The target is an acyl carrier protein from Streptomyces, possibly a single domain of it: MTTPATRPIRESLVTWLTERVAAHVRKAPEEIQPTEPMSSYGLDSIGATSLLVQIEERVGRELDANVPWEYPTIDALTDFVMQLETSDSTGAV

The starting binder is a nanobody, numbered sequentially along its chain: DVQLVESGGGLVQPGGSLRLSCAASESLSKKYAYAWYRQGPGEQRELVAVINGLGIPGYADSVKGRFTISRDNAKNMVYLLMSNLRPEDTAVYYCNRVGRRPWGQGTQVTVSS

Computed backbone of the complex, before any changes:
């Protein structure tokens, strides 16, 4: 669930992921819809693996290697990453 | 941490085949992807093949149709079957768990015309 206070953070993350996916599939970011499977734009296992590594570097920890297959759209992956970053940054006191 | 040891490299003629092996010191976890990378002289290490915990493989365009990655969890092994080898496949080949930083010694593959 996204609240108004997290909307700019979510939009920034969608943009970041879209740019990464677009680079891997050699398309402009405007051609990528966050609701469509990343594989529909030609993201293959090599690209998905590279994307996972970029996410690991961003969140600072090793992730389950199956994440890009469990969250196959930019929207789903964004929500997954937001949960990780929100948990890390808040400390959930 | 897992230790991964590469073997099976050698000198082969163009069009030849080799099977590389990667022996893990502990059981291969289905949470992790394993991959083969290669590095030619003066080049950056590049990812050439990956296999995830579900057994789904992926390949760089330069090796598609020629290389096959597999994992044998019962034997703690990852393999790279290389067919129709070309001189440009000459490199040191490394096996690793995706995202892991320590690299092994690698195994040299030389394709001589």
């Amino acid at each position: 669930m996204t609240t108004p206070a997290t909307r700019p953070i979510r939009e920034s993350l969608v943009t970041w992921l879209t740019e990464r996916v677009a680079a891997h599939v050699r398309k402009a970011p405007e051609e990528i819809q966050p609701t469509e499977p990343m594989s529909s734009y030609g993201l293959d296992s090599i690209g998905a693996t590279s994307l996972l590594v970029q996410i690991e570097e961003r969140v600072g920890r090793e992730l389950d290697a199956n994440v890009p297959w469990e969250y196959p759209t930019i929207d789903a992956l964004t929500d997954f990453v937001m949960q990780l970053e929100t948990s890390d940054s808040t400390g959930a006191v | 941490d897992v230790q991964l040891v590469e073997s099976g490299g050698g000198l082969v003629q163009p069009g030849g085949s080799l099977r590389l092996s990667c022996a893990a010191s502990e059981s291969l976890s289905k949470k992790y992807a394993y991959a083969w990378y290669r590095q030619g002289p003066g080049e950056q290490r590049e990812l050439v093949a990956v296999i995830n915990g579900l057994g789904i493989p992926g390949y760089a365009d330069s090796v598609k149709g020629r290389f096959t990655i597999s994992r044998d969890n019962a034997k703690n092994m990852v393999y790279l079957l290389m067919s129709n080898l070309r001189p440009e496949d000459t490199a040191v080949y490394y096996c690793n768990r995706v995202g892991r930083r320590p690299w092994g010694q690698g195994t040299q593959v030389t394709v001589s015309s």

However plausible they look, all the structures and binding effects here are computed predictions, not measurements.

Is binding gained or reduced with the binder mutations lysine 31 to threonine, isoleucine 56 to histidine and arginine 100 to lysine? Reduced, the prediction says. In the starting design, our first running best, Lys31 in CDR1 forms a backbone-to-backbone hydrogen bond with the target's Ala65, while Ile56 in CDR2 and Arg100 in CDR3 contribute little contact. The variant has no reliable pose to explain the loss.

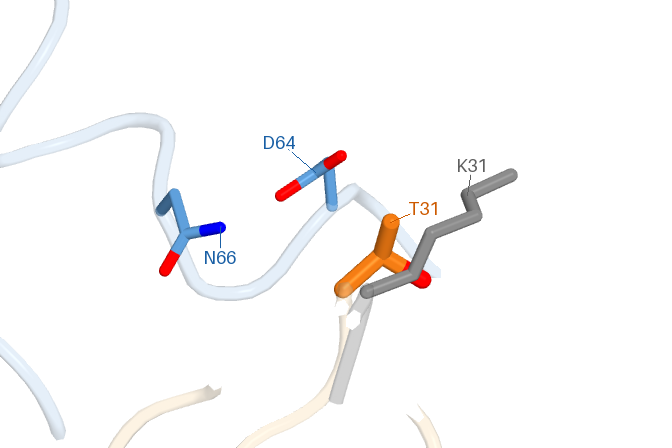
Lysine 31 to threonine, overlaid on the earlier pose near Asp64 and Asn66, with the old side chain gray, the new one orange and target residues blue. Dashes in these pictures mark polar contacts in a single prediction; the text follows the consensus of the predictions, so the two can differ.

Compare a variant carrying just lysine 31 to threonine and isoleucine 56 to histidine with the running best: which binds more tightly? The running best is predicted to. Again the pose is uncertain. Keeping Arg100 does not rescue the pair, but we cannot yet separate their effects.

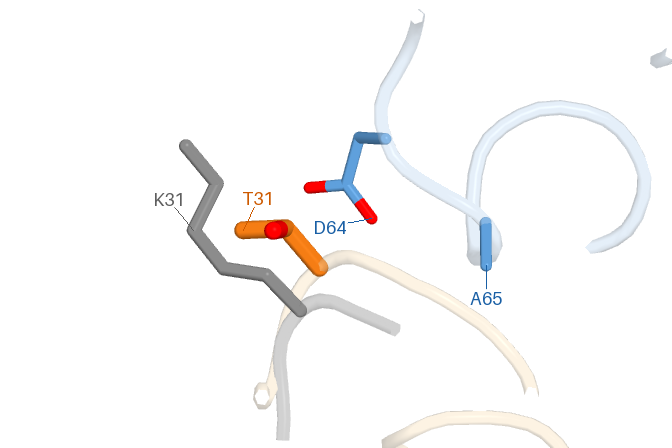
Lysine 31 to threonine, with the target's Asp64 and Ala65.

Do aspartate in place of lysine 30, asparagine 52 to isoleucine and isoleucine 56 to histidine favour or disfavour binding? They favour it in the model, giving a new running best. Asp30 keeps the backbone hydrogen bond to the target's Asn66. In CDR2, Asn52 only grazed the target, whereas Ile52 packs against its Ala65 and Trp69, and His56 adds a backbone hydrogen bond to its Ser45. A greasy side chain plausibly suits that nonpolar patch, though the mutations share the credit.

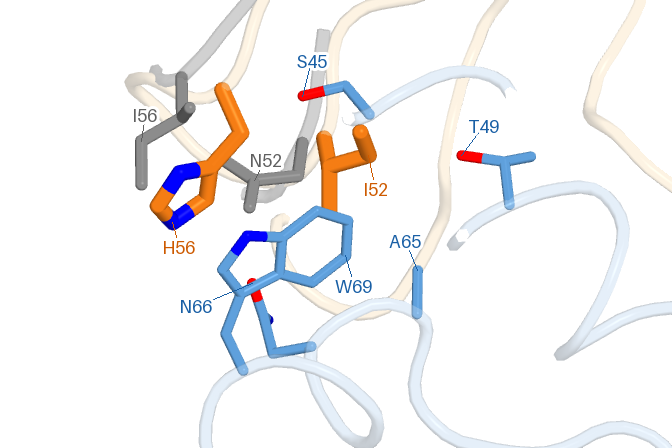
Asparagine 52 to isoleucine and isoleucine 56 to histidine, with the target's Ser45, Thr49, Ala65, Asn66 and Trp69.

After aspartate 30 to leucine, glycine 58 to leucine and arginine 97 to histidine, does the binder hold the target more or less avidly? Far less avidly, by prediction. No dependable pose emerges. Histidine probably cannot replace the salt bridge from Arg97 in CDR3 to the target's Glu62, and leucine may crowd the spot where Gly58 skims its Ser45 and Ile46.

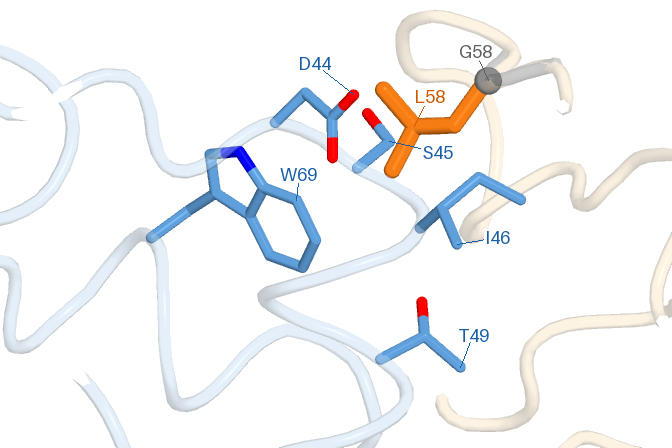
Glycine 58 to leucine, overlaid on the earlier pose near the target's Asp44, Ser45, Ile46, Thr49 and Trp69.

Is binding gained or reduced with isoleucine 52 to alanine and arginine 97 to glutamate? Predicted binding is reduced. The smaller Ala52 still touches the target's Trp69 but no longer its Ala65. Glu97 loses the salt bridge to the target's Glu62, presumably because both are now negative. A new bridge from the binder's Lys64 to the target's Asp44 apparently cannot compensate.

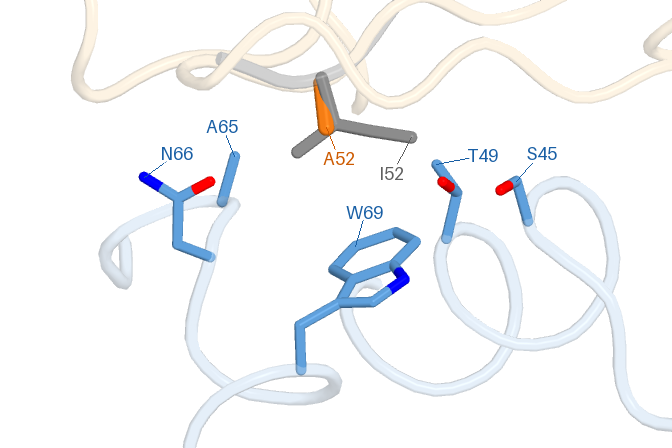
Isoleucine 52 to alanine, with the target's Ser45, Thr49, Ala65, Asn66 and Trp69.

Which binds more tightly, the running best or a variant with tyrosine 59 to valine and arginine 100 to lysine? The variant is expected to, and becomes the running best. Neither site explains it directly: Val59 in CDR2 merely brushes the target, as tyrosine did, and Lys100 has no stable partner. The gain may come from nearby, where His56 now hydrogen-bonds to the target's Trp69 and the Pro57 backbone to its Ser45, although the binder's Asp61 also approaches the like-charged target Asp44.

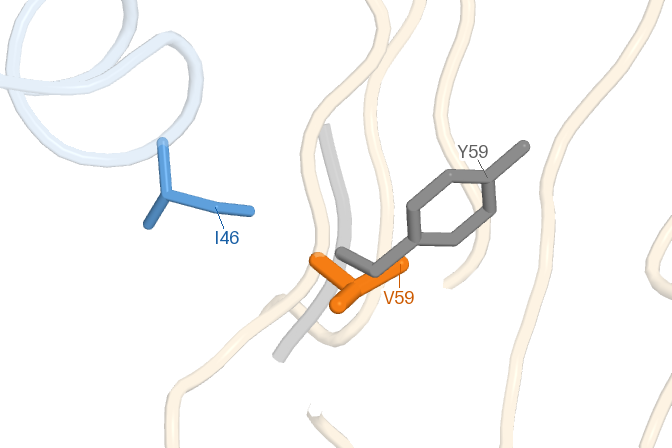
Tyrosine 59 to valine, with the target's Ile46.

Does valine 98 to threonine favour or disfavour binding? It favours predicted binding and is carried forward. Val98 in CDR3 packed against the target's Thr49, while the similarly sized but more polar Thr98 only skims Thr49 and Val53. Meanwhile the binder's Lys100 gains a salt bridge to the target's Glu56 and packs against its Glu62. The benefit therefore seems indirect, perhaps through how the loop settles.

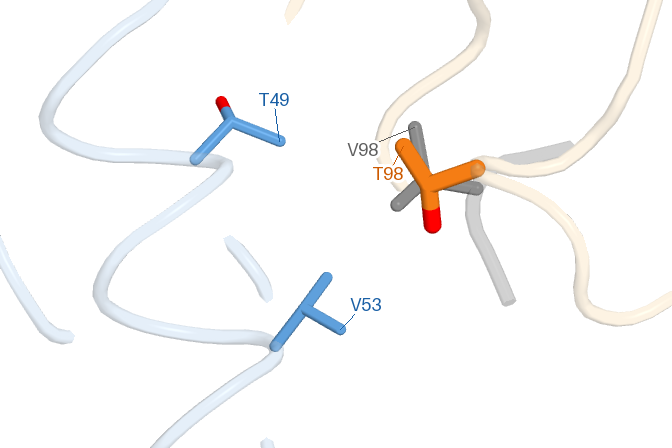
Valine 98 to threonine, with the target's Thr49 and Val53.

After aspartate 30 to glycine and tyrosine 32 to arginine, is the target bound more or less avidly? Much less avidly, the model suggests. Gly30 keeps its backbone bond, and Arg32 in CDR1 turns a faint contact into a salt bridge with the target's Glu62. But the binder's Leu54 leaves the target's Asn66, and Pro57 loses its bond to the target's Ser45. An attractive charge pair may not repay a disturbed CDR2.

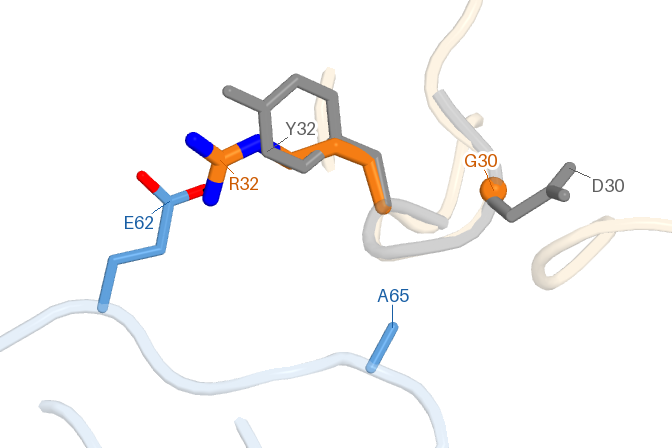
Tyrosine 32 to arginine and aspartate 30 to glycine, with the target's Glu62 and Ala65.

Is binding gained or reduced with arginine 97 to leucine and lysine 100 to serine? Reduced, according to the model. Neither new residue holds a steady contact, and the salt bridges to the target's Glu62 and Glu56 vanish. This acidic patch appears to want long, positively charged partners.

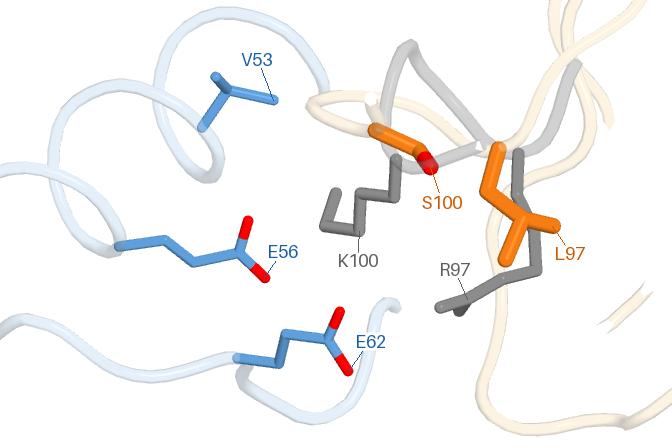
Lysine 100 to serine and arginine 97 to leucine, with the target's Val53, Glu56 and Glu62.

Compare the tyrosine 32 to tryptophan variant with the running best: which binds more tightly? The running best, as computed. The larger ring packs against the target's Glu62, which tyrosine hardly touched, but the binder loses the Pro57 bond to Ser45 and the Lys100 bridge to Glu56. Extra bulk here may shift the whole fit.

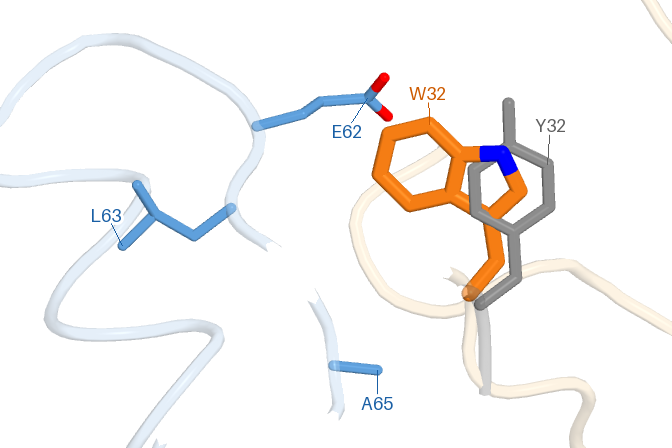
Tyrosine 32 to tryptophan, with the target's Glu62, Leu63 and Ala65.

Do alanine 33 to lysine, leucine 54 to glutamate and lysine 100 to asparagine favour or disfavour binding? They strongly disfavour it in the prediction. Lys33 in CDR1 reaches much further than alanine, packing against the target's Thr49, Leu52 and Ala65 and bridging to its Glu56. Yet Asn100 trades that same bridge for contact with the target's Gly60, and Glu54 loses leucine's packing on its Asn66. The binder's Asp30 and Ile52 also let go of Asn66, so the new contacts probably come at the expense of that target loop.

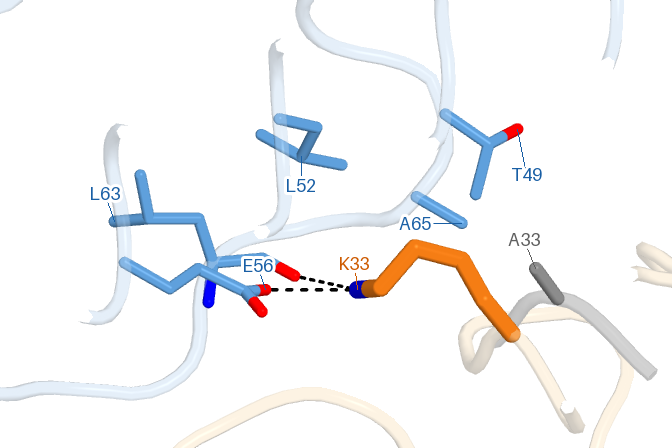
Alanine 33 to lysine, with the target's Thr49, Leu52, Glu56, Leu63 and Ala65.

After isoleucine 52 to methionine, arginine 97 to lysine and lysine 100 to histidine, is binding more or less avid? Far less avid, the calculation indicates. Lys97 preserves the bridge to the target's Glu62, but the shorter, mostly neutral His100 loses the one to its Glu56. Flexible Met52 keeps the target's Ala65 and Trp69 but misses its Asn66, which Ile52 reaches in the running best. His56 also leaves Trp69, so there are several possible causes.

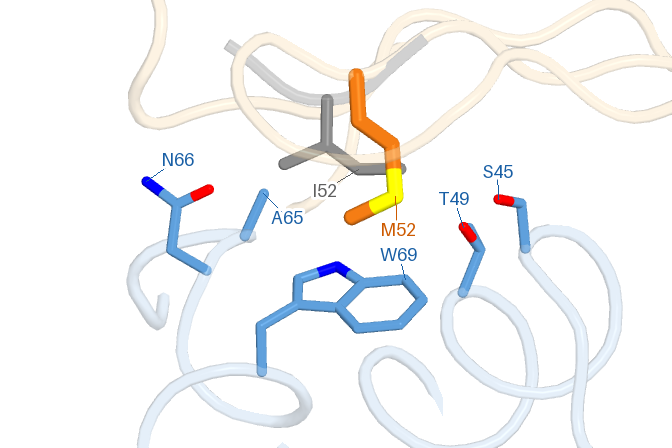
Isoleucine 52 to methionine, with the target's Ser45, Thr49, Ala65, Asn66 and Trp69.

Is binding gained or reduced with lysine 31 to threonine alone? It is predicted to be reduced. Thr31 retains lysine's packing on the target's Asp64 and its backbone bond to Ala65. The losses are in CDR2, where Ile52 and Leu54 leave the target's Asn66 and Pro57 releases its Ser45. A long, positive side chain beside Asp64 may help seat the binder, which would also fit the earlier Thr31 variants.

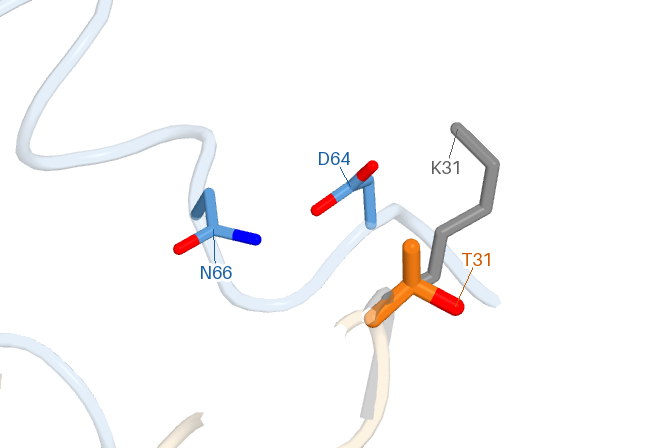
Lysine 31 to threonine, with the target's Asp64 and Asn66.

Which binds more tightly, the running best or a variant with histidine 56 to isoleucine and lysine 100 to arginine? The model prefers the running best. Ile56 keeps the backbone bond to the target's Ser45 but neither packs against nor hydrogen-bonds to its Trp69. Arg100, though positive, fails to hold the target's Glu56, suggesting that charge alone is not enough there.

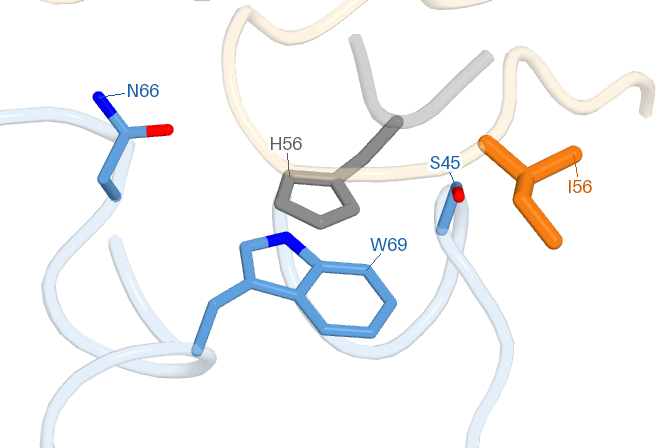
Histidine 56 to isoleucine, with the target's Ser45, Asn66 and Trp69.

Do valine 50 to proline and isoleucine 52 to phenylalanine favour or disfavour binding? They disfavour it, as modelled. Pro50 in CDR2 packs against the target's Ser45, Ile46 and Thr49 just as valine did. Phe52 adds contact with Ser45 and Thr49 but gives up the target's Asn66, and the binder's Pro57 loses its hydrogen bond. Either proline's constrained backbone or the bulky ring could be distorting CDR2.

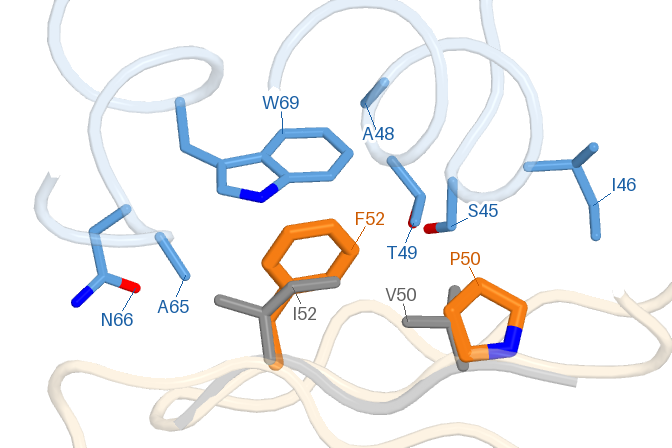
Isoleucine 52 to phenylalanine and valine 50 to proline, with the target's Ser45, Ile46, Ala48, Thr49, Ala65, Asn66 and Trp69.

After tyrosine 32 to phenylalanine, glycine 58 to threonine and valine 59 to proline, is the target held more or less avidly? Much less avidly, we predict. All three original residues touch the target only lightly, and the variant has no trustworthy pose, so contacts give no explanation. The earlier replacement of Gly58 fared similarly, hinting that this site needs to stay small.

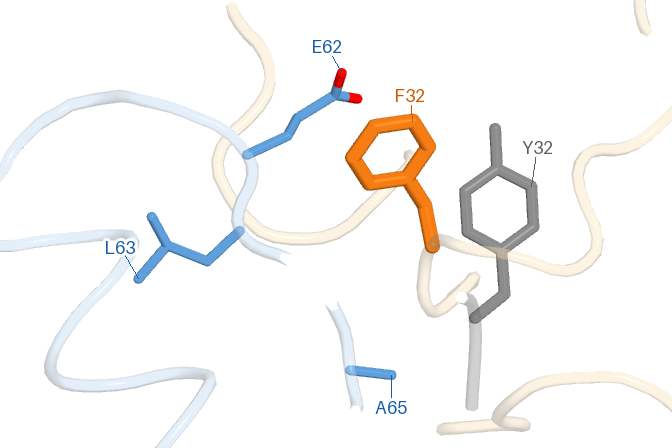
Tyrosine 32 to phenylalanine, with the target's Glu62, Leu63 and Ala65.

Is binding gained or reduced with lysine 31 to serine and tyrosine 32 to leucine? Computed binding is reduced. Ser31 keeps the backbone bond to the target's Ala65 but seems too short to pack against its Asp64. Leu32 stays as peripheral as tyrosine, and the binder's Leu54 again slips off the target's Asn66.

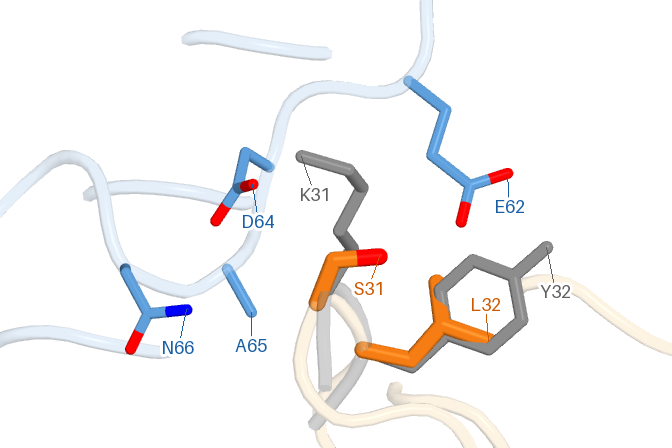
Lysine 31 to serine and tyrosine 32 to leucine, with the target's Glu62, Asp64, Ala65 and Asn66.

Compare histidine 56 to isoleucine alone with the running best: which binds more tightly? The running best, by prediction. Ile56 loses the hydrogen bond and packing with the target's Trp69, and neighbouring Pro57 loses its bond to the target's Ser45. This isolates the value of His56, whose flat, polar ring probably suits tryptophan in a way a branched hydrocarbon cannot.

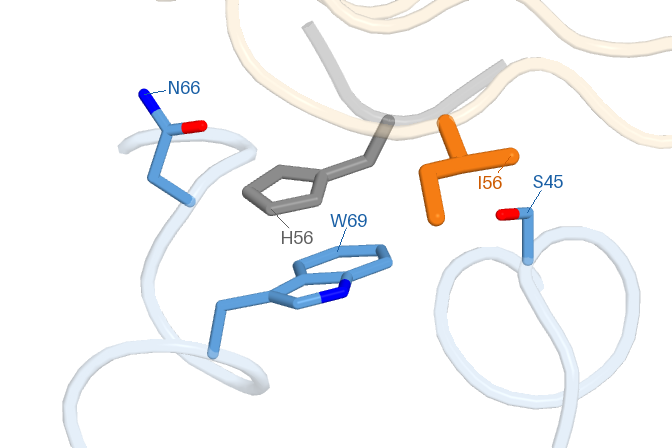
Histidine 56 to isoleucine, with the target's Ser45, Asn66 and Trp69.

Do aspartate 30 to phenylalanine, alanine 33 to arginine and valine 59 to isoleucine favour or disfavour binding? They are predicted to disfavour it heavily. Phe30 keeps its backbone bond and Ile59 remains marginal. Arg33 bridges to the target's Glu56, but Lys100 loses both that residue and Glu62, while His56 loses its hydrogen bond to the target's Trp69. The new arginine may simply be displacing an existing partner.

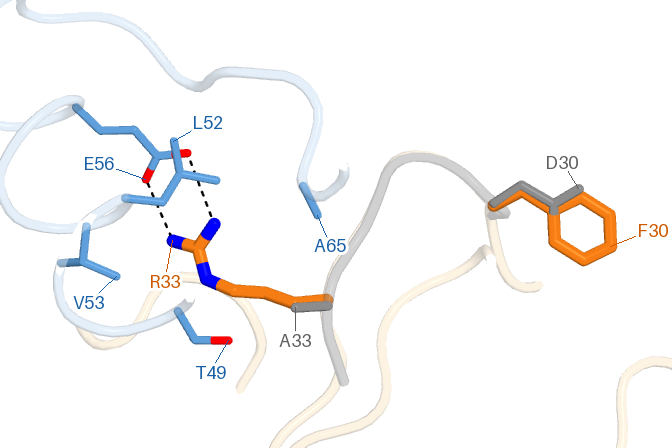
Alanine 33 to arginine and aspartate 30 to phenylalanine, with the target's Thr49, Leu52, Val53, Glu56 and Ala65.

The overall best carries Asp30, Ile52, His56, Val59, Thr98 and Lys100, and is predicted to bind far better than the start, with a confidently modelled interface: DVQLVESGGGLVQPGGSLRLSCAASESLSDKYAYAWYRQGPGEQRELVAVIIGLGHPGVADSVKGRFTISRDNAKNMVYLLMSNLRPEDTAVYYCNRTGKRPWGQGTQVTVSS

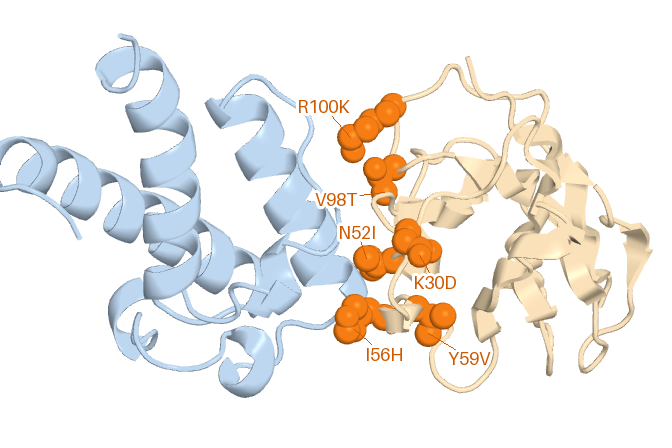
The final complex, with the target pale blue, the binder pale orange and side chains that differ from the start as orange spheres.

So what does this target want from a binder? The predictions favour nonpolar packing in the middle: the binder's Leu47 and Val50 on the target's helix around Ile46, and a medium-sized, branched Ile52 on its Ala65, Asn66 and Trp69, with Leu54 alongside. They favour histidine at 56 against the target's Trp69, and backbone hydrogen bonds from binder positions 56 and 57 to its Ser45, and from 30 and 31 to its Asn66 and Ala65.

For the target's acidic residues, they favour long, positive side chains: Lys31 by Asp64, Arg97 on Glu62 and Lys100 on Glu56, with threonine at 98 apparently helping that last bridge form. The binder's framework Asp61 pairs with the target's Arg26, despite lying near its Asp44.

They argue against shortening Lys31, removing the CDR3 charges or replacing Tyr32. More tentatively, since these changes came with others, they discourage enlarging Ala33 or Gly58 and adding prolines to CDR2. Above all, they disfavour new contacts that cost the binder its hold on the target's Ser45, Glu56, Asn66 or Trp69.